Q: The target is the cupin type-2 domain-containing protein from Eubacteriales. Both sequences come first.

Target sequence: MNGEHIDMAQMPWTQIKPGADRITIHGEKCSAVLNRIVFGFPDYYHKHTNEQISYIVSGSCDFTVGELTYHAGQGDFIVIPSDTVHNATVTDPAGCTMLDIFSPRREEFPAGNPGWNAGNGV

Starting binder, the first reference: GYKEEIERIEREVREMADELPNATPEDRAEFTRRAAELYREAKALGPKTLEQKVLFSQAKNLIFDFFTELGNSFEEIRKLMA

Structure prediction before any mutation:
Amino acid sequence: MNGEHIDMAQMPWTQIKPGADRITIHGEKCSAVLNRIVFGFPDYYHKHTNEQISYIVSGSCDFTVGELTYHAGQGDFIVIPSDTVHNATVTDPAGCTMLDIFSPRREEFPAGNPGWNAGNGV
Amino acid sequence: GYKEEIERIEREVREMADELPNATPEDRAEFTRRAAELYREAKALGPKTLEQKVLFSQAKNLIFDFFTELGNSFEEIRKLMA
């Protein structure tokens, strides 16, 4: 693979449910996932085997990792170890956009980028 | 216990979801009322531990998704789950 430039102006947001939009970019060994979440969106405590690093692109949230909650704003990073329960609750009335990096790839998310078309996002 | 009550609530929501393809407008109205009632019941159980908070949030999201299948907007769902 010779690499891939992704023009984000050509990447539409996909509404995954009311109040939540997503763009998923798969690389060879990791995924970069943008989540755009409205204020008032319900909390969702969950975990996955992927390690996750979240970066707050805009807005703010209360980010819970295990038993600890961090007040995170634009420019902050949160590290979520493998198999660790976590949740992010939006605190900015204008919403929160997060860039989530996963390793290994989040295979269950369909790819937005055309260069990774193994079963069109599987 | 707490887990058993949450699982009962989730089971009832899933059963209504299974019936949606055959639901009349009257059935869909009843499903909306019942799902809102189930959410309030789940909330009233009062999760205290991290495990209970995980279970509650999973049930909450199942109910949110069910309201979405019923055709509600985000604002309508927010009011139904107030």
């Amino acid at each position: 693979m010779n690499g891939e430039h992704i023009d984000m102006a050509q990447m539409p947001w996909t509404q995954i449910k009311p109040g939540a939009d997503r763009i998923t970019i798969h690389g060879e060994k990791c995924s970069a996932v943008l989540n755009r979440i409205v204020f008032g969106f319900p909390d969702y405590y969950h975990k996955h085997t992927n390690e996750q690093i979240s970066y707050i692109v805009s807005g703010s949230c209360d980010f819970t990792v295990g038993e600890l909650t961090y007040h995170a704003g634009q420019g902050d990073f949160i590290v979520i170890p493998s198999d660790t329960v976590h949740n992010a609750t939006v605190t900015d009335p204008a919403g929160c956009t997060m860039l989530d990096i996963f390793s290994p790839r989040r295979e269950e998310f369909p790819a937005g980028n055309p260069g990774w078309n193994a079963g069109n996002g599987v | 216990g707490y887990k058993e009550e949450i699982e009962r609530i989730e089971r009832e929501v899933r059963e209504m979801a299974d019936e949606l393809p055959n639901a009349t407008p009257e059935d869909r109205a009843e499903f909306t009322r019942r799902a809102a009632e189930l959410y309030r019941e789940a909330k009233a159980l009062g999760p205290k531990t991290l495990e209970q908070k995980v279970l509650f949030s999973q049930a909450k999201n199942l109910i949110f998704d069910f309201f979405t299948e019923l055709g509600n907007s985000f604002e309508e769902i927010r009011k139904l789950m107030a």

The structures and binding outcomes discussed here all come from a structure prediction model; none has been measured in a laboratory.

In the first round the change is F74Y. F74 sits on the binder's helix 4 and packs against the target's P18, V38, G40 and F41. Verdict on F74Y?

A: Detrimental, by prediction, and by a wide margin. The reference stays as it is. Y74 still packs on P18 and V38 and hydrogen-bonds to the backbone of F39, G40 and F41, so the contacts alone don't explain the drop. One inference is that the added polar hydroxyl suits this largely nonpolar spot less well than a plain phenyl ring.

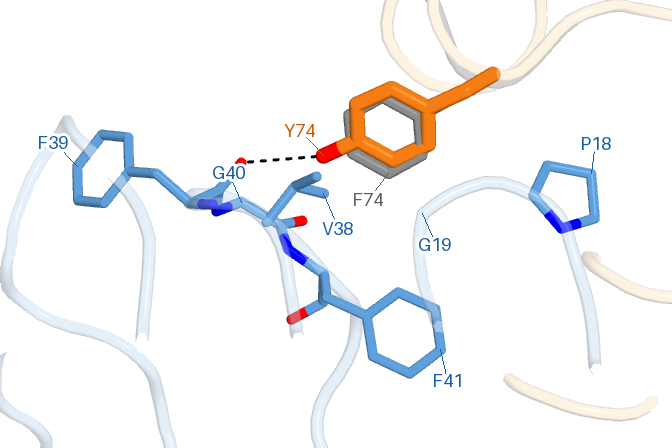
F74Y beside the target's P18, V38, F39, G40 and F41, with the old side chain in gray, the new one in orange and the target's residues in blue. Here and below, any dashes link polar atoms that lie close in one sampled model; a bond that most other predictions lack is treated as absent in the text.

Q: Next is Q58L. Q58 is on helix 3 of the binder and only grazes the target's Y44 and Y45. How would Q58L change the interaction with the target?

A: It likely wouldn't change it: the predicted binding is about the same, and the reference keeps Q58. L58 makes only a marginal contact with Y44. Swapping a polar side chain for a nonpolar one probably matters little where so little of it meets the target.

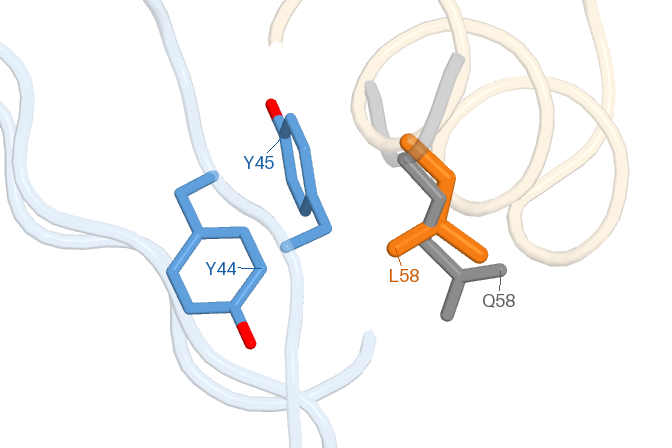
Q58L near the target's Y44 and Y45.

Q: Now F64W. F64, on helix 3, packs on the target's K17, P18 and P42. Does F64W strengthen the binding of the binder to the target?

A: No, binding is predicted to get weaker, and the change is dropped. W64 keeps its packing on P42 but loses K17 and P18, and the binder's F74 also loses P18. Tryptophan is aromatic like phenylalanine but bulkier, and the likely problem is that the larger ring doesn't settle into the same place.

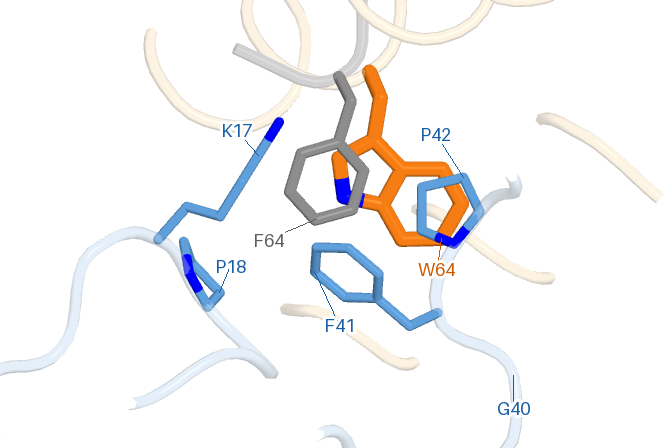
F64W near the target's K17, P18 and P42.

Q: This round combines four changes: K53V+V54A+Q58W+F74T. On helix 3, K53 lightly touches the target's Y45, V54 packs on Y45 and V85, and Q58 grazes Y44 and Y45. On helix 4, F74 packs on P18, V38, G40 and F41. Does the combination strengthen or weaken the complex with the target?

A: Weakens it, with a large predicted loss, so the reference is unchanged. The model no longer places this binder reliably against the target, which leaves no new contacts to interpret. V54A and F74T both trim nonpolar side chains that were packed on the target, a plausible cause, but the round can't separate the four changes.

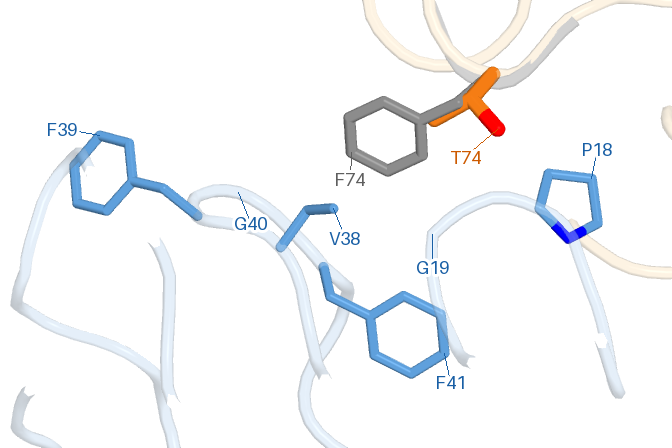
F74T, laid onto the earlier design's pose, near the target's P18, V38, G40 and F41.

Q: Back to position 64 alone, with F64M. The reference still has F64 packed on the target's K17, P18 and P42. Verdict on F64M?

A: Detrimental, the model predicts, and F64 stays. M64 packs on F41 and P42 but no longer on K17 or P18. Nearby, the binder's K60 gains a hydrogen bond to the backbone of D43, while N61 gives up its own bond there and forms one to K17. F74 loses G40. Methionine is nonpolar but has no ring, so it probably can't replace the flat face phenylalanine offers.

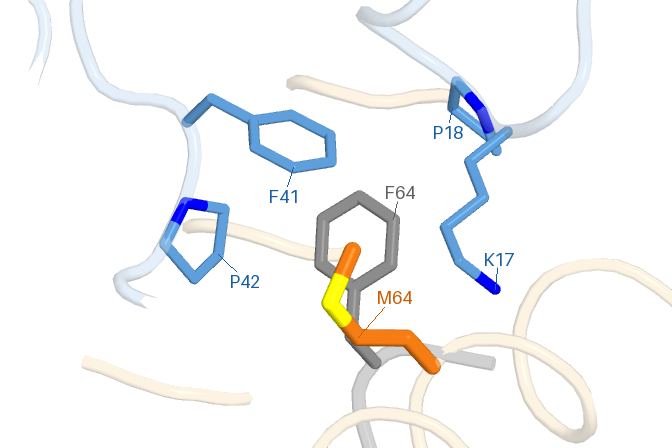
F64M near the target's K17, P18, F41 and P42.

Q: The next change is K60Q. K60, on helix 3, packs on the target's P42 and forms a salt bridge with D43. How would K60Q change the interaction with the target?

A: It would strengthen it, according to the prediction, so K60Q joins the reference. Q60 still packs on P42 and replaces the salt bridge with a hydrogen bond to the backbone of D43. N61 gives up its bond to that backbone and hydrogen-bonds to K17 instead. A possible reason is that removing the binder's positive charge eases repulsion with the target's nearby K17.

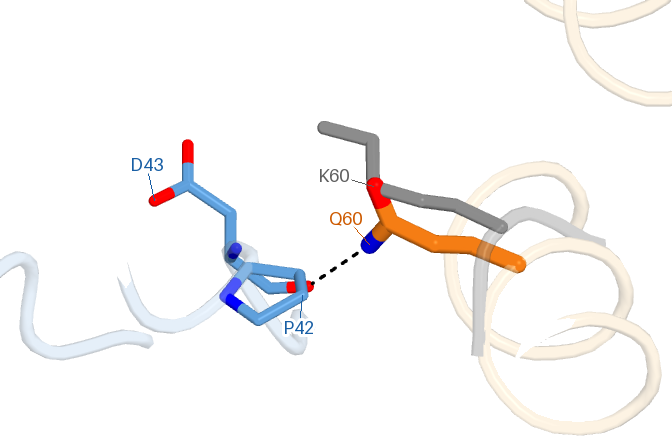
K60Q near the target's P42 and D43.

Q: With Q60 in the reference, four changes come together: L50I+Q60E+F64W+I77R. L50 packs on the target's G66 and E67, Q60 packs on P42 and hydrogen-bonds to the backbone of D43, and F64 packs on K17, P18 and P42. I77, on helix 4, only brushes P18. Does this set strengthen the binding of the binder to the target?

A: No, binding is predicted to get much weaker, and all four changes are left out. I50 shifts to V85, E60 keeps P42 but loses the bond to D43, and R77 now packs on P18. W64 packs on F41 and P42 and hydrogen-bonds to the backbone of P18. Elsewhere, S57 loses Y45, N61 trades Y44 for the backbone of D43, and F74 loses F41. E60 may be part of the trouble, since it puts a negative charge near the acidic D43, but the blame can't be divided.

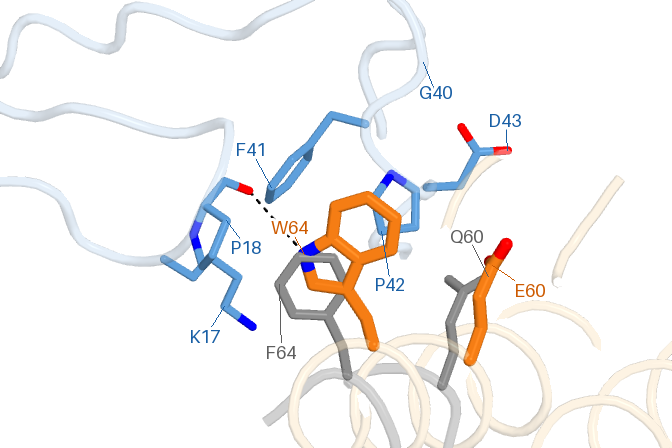
F64W and Q60E near the target's K17, P18, F41, P42 and D43.

Q: F64W can also be tried alone on the new reference, where F64 packs on the target's K17, P18 and P42. Does F64W strengthen or weaken the complex with the target here?

A: Weakens it, and the predicted loss is large, so F64 remains. W64 again holds only P42, having lost K17 and P18. The added bulk is again the likely cause, though the contacts don't show why the loss is greater with Q60 than it was with K60.

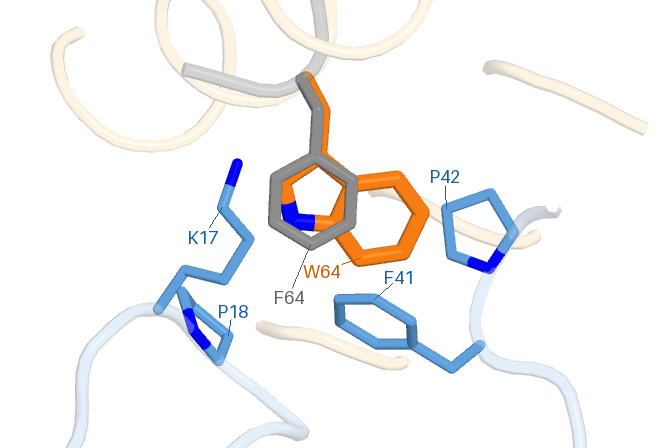
F64W in the Q60 reference, near the target's K17, P18 and P42.

Q: Another group: L50F+K53E+Q60R+N61D, all on helix 3. L50 packs on the target's G66 and E67, and K53 on Y45. Q60 packs on P42 and hydrogen-bonds to the backbone of D43, while N61 hydrogen-bonds to K17 and packs on Y44. Verdict on the group?

A: Neutral, as predicted, so the reference doesn't change. F50 adds packing on V85, E53 stays on Y45, and R60 keeps its earlier contacts and adds packing on D43. D61 turns the hydrogen bond to K17 into a salt bridge and still packs on Y44. The contacts look slightly richer without a predicted gain; gains and losses may cancel, but the round can't show which.

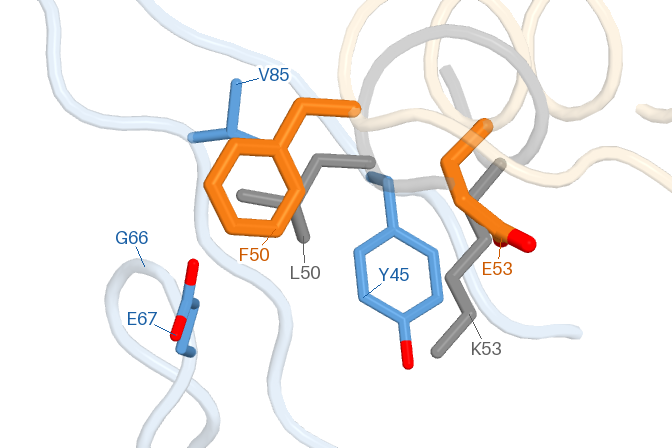
L50F and K53E near the target's Y45, G66, E67 and V85.

Q: Position 64 again, this time with a charge: F64D. F64 packs on the target's K17, P18 and P42. How would F64D change the interaction with the target?

A: It would weaken it, the model predicts, and F64 stays in place. D64 forms a salt bridge with K17, but the packing on P18 and P42 is gone, and Q60 loses P42 too. The binder's D65 already pairs with K17, so a second acid probably adds less than the lost nonpolar surface was worth.

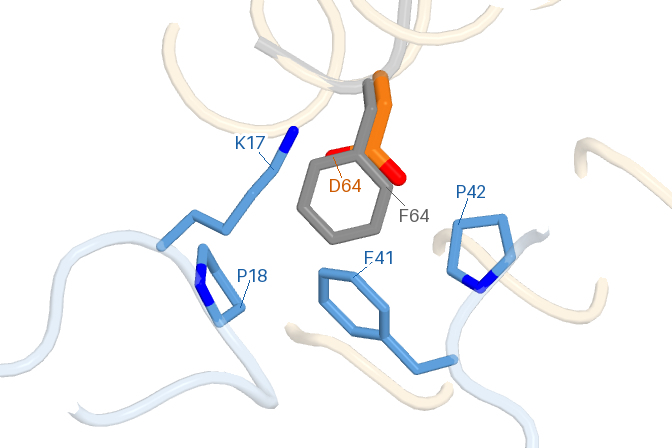
F64D near the target's K17, P18 and P42.

Q: The next set is K53I+N61I+F64D+F74V. K53 packs on the target's Y45, N61 hydrogen-bonds to K17 and packs on Y44, and F64 packs on K17, P18 and P42. F74 packs on P18, G19, V38, G40 and F41. Does the set strengthen the binding of the binder to the target?

A: No, binding is expected to get far weaker, and none of the four is kept. The model finds no dependable placement for the binder, so there are no new contacts to read. Both aromatic rings are lost at once, which may well contribute, but the changes weren't separated.

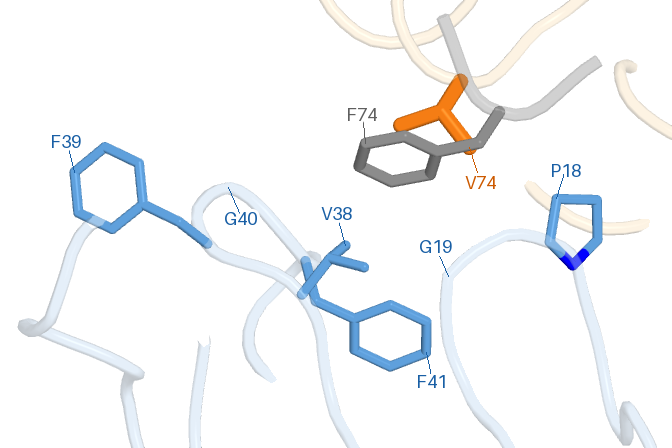
F74V near the target's P18, G19, V38, G40 and F41.

Q: F74T now comes by itself. F74 packs on the target's P18, G19, V38, G40 and F41. Does F74T strengthen or weaken the complex with the target?

A: Weakens it, by a large predicted margin, so F74 stays. T74 keeps only P18. Threonine is smaller, partly polar and has no ring, so it likely leaves much of this nonpolar surface uncovered.

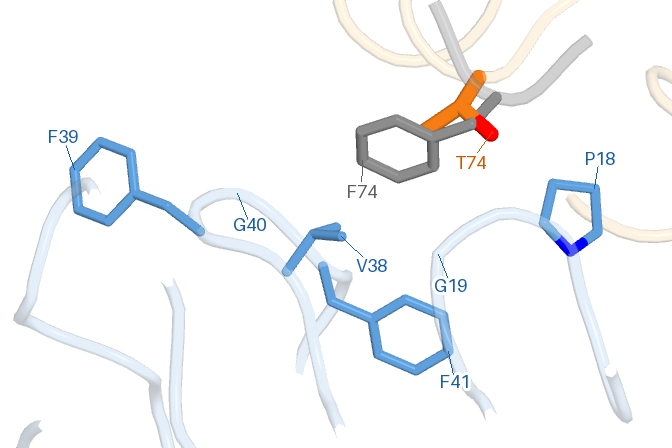
F74T near the target's P18, G19, V38, G40 and F41.

Q: At position 64, the next change is F64L. F64 packs on the target's K17, P18 and P42. Verdict on F64L?

A: Detrimental, with a large predicted loss, and the reference is unchanged. L64 keeps K17 and P42 but not P18. Leucine is nonpolar too, so the missing ring is the likely difference, although one lost contact doesn't account for the size of the drop.

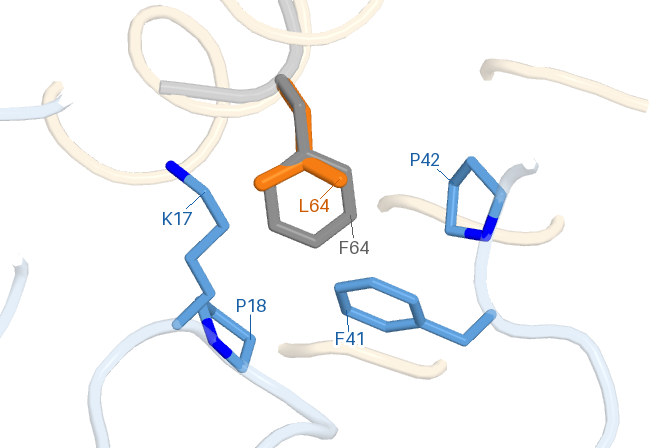
F64L near the target's K17, P18 and P42.

Q: On helix 4, the change is R78I. R78 hydrogen-bonds to the backbone of the target's F39. How would R78I change the interaction with the target?

A: It would strengthen it, by prediction, and I78 enters the reference. The bond to F39 disappears, and I78 packs on P42 instead. A nonpolar side chain probably suits the proline better than a charged one.

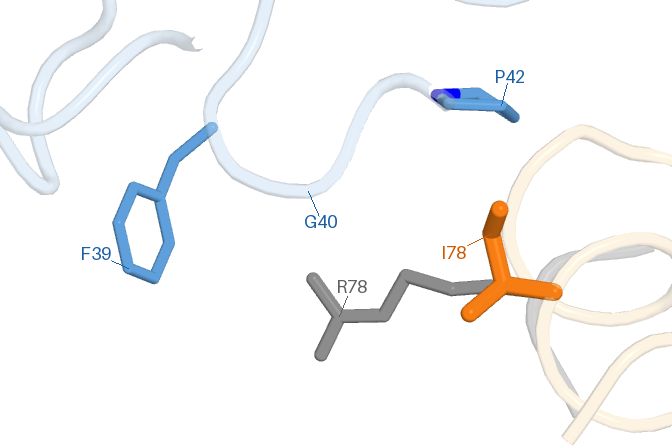
R78I near the target's F39 and P42.

Q: Four changes follow: N22R+E26A+Y39H+N61D. N22, in a loop, and E26 and Y39, on helix 2, have no lasting contact with the target. N61 hydrogen-bonds to K17 and packs on Y44. Does this combination strengthen the binding of the binder to the target?

A: Yes, it is predicted to strengthen binding, and all four changes are carried forward. R22, A26 and H39 still make no steady contact. D61 keeps Y44 and forms a salt bridge with K17, while F74 gains G40 and M81 gains P42. Opposite charges at D61 and K17 offer a plausible reason, but N61D wasn't tested alone, so the credit stays shared.

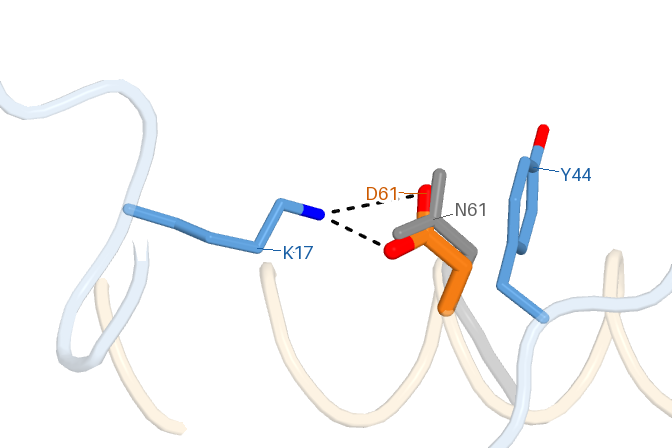
N61D near the target's K17 and Y44.

Q: From that reference comes D61P. D61 forms a salt bridge with the target's K17 and packs on Y44. Does D61P strengthen or weaken the complex with the target?

A: Weakens it, with a large predicted loss, so D61 stays. The binder can no longer be placed with confidence. Proline removes the charge that pairs with K17 and also tends to disrupt a helix, and position 61 lies within helix 3.

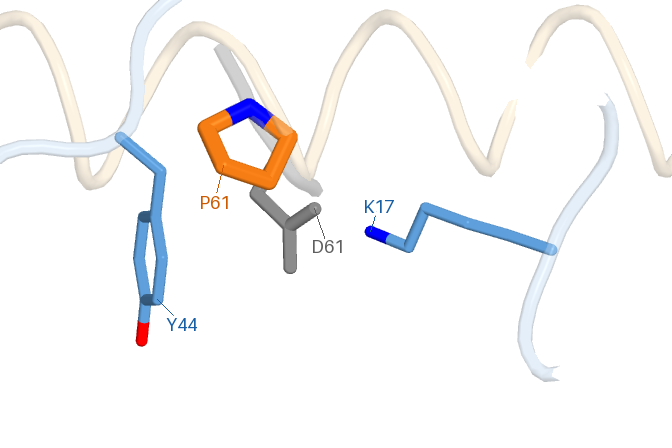
D61P near the target's K17 and Y44.

Q: One position along the same face is D65H. D65 forms a salt bridge with the target's K17. Verdict on D65H?

A: Detrimental, the prediction says, and D65 is kept. H65 packs on W116 instead, and F64 also gains W116 while losing K17; F74 loses G40. Losing the negative charge opposite K17 is the likely cost, and the new aromatic contact doesn't appear to make up for it.

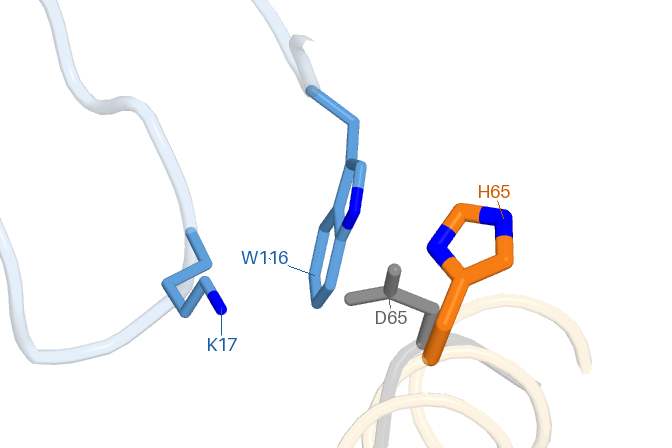
D65H near the target's K17 and W116.

Q: Which design ends as the overall best, and how does it compare with the start?

A: It is the reference carrying K60Q, R78I, N22R, E26A, Y39H and N61D, and it is predicted to bind far better than the starting design.

Best design: GYKEEIERIEREVREMADELPRATPADRAEFTRRAAELHREAKALGPKTLEQKVLFSQAQDLIFDFFTELGNSFEEIIKLMA

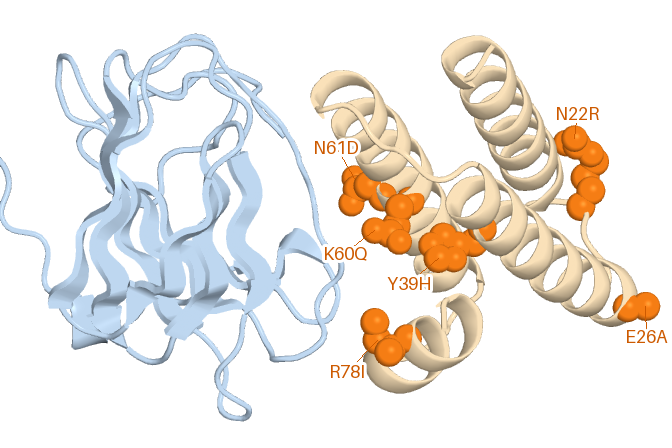
The whole final complex, with the target in pale blue, the binder in pale orange and the side chains that differ from the start as orange spheres.

Q: What does this target want from a binder?

A: The predictions favor phenylalanine at 74, over the target's P18, G19, V38, G40 and F41. Tyrosine and threonine each cost a lot there alone, and valine appeared only in a failed group. They also favor phenylalanine at 64, against K17, P18 and P42: tryptophan, methionine, leucine and aspartate all lose the packing on P18 and score worse as single changes.

Around K17, the predictions favor negative charge. D65 is supported by the loss with histidine. D61 looks useful, but its benefit was never isolated; proline there is best avoided.

Near P42, a neutral, polar Q60 that also reaches the backbone of D43 is preferred to lysine, and a nonpolar I78 to arginine. Glutamate at 60 is suspect, though it was tried only in a group.

At the other end of helix 3, L50 and V54 supply nonpolar packing around Y45, G66, E67 and V85, and S57 hydrogen-bonds to the backbone of Y45. These positions were changed only in groups or not at all, so keeping them is the cautious choice. Position 58, at the edge, seems tolerant of leucine.

The broader lesson is that a new hydrogen bond or salt bridge doesn't reliably repay lost aromatic packing: F74Y and F64D both gain polar contacts, and both are predicted to bind worse.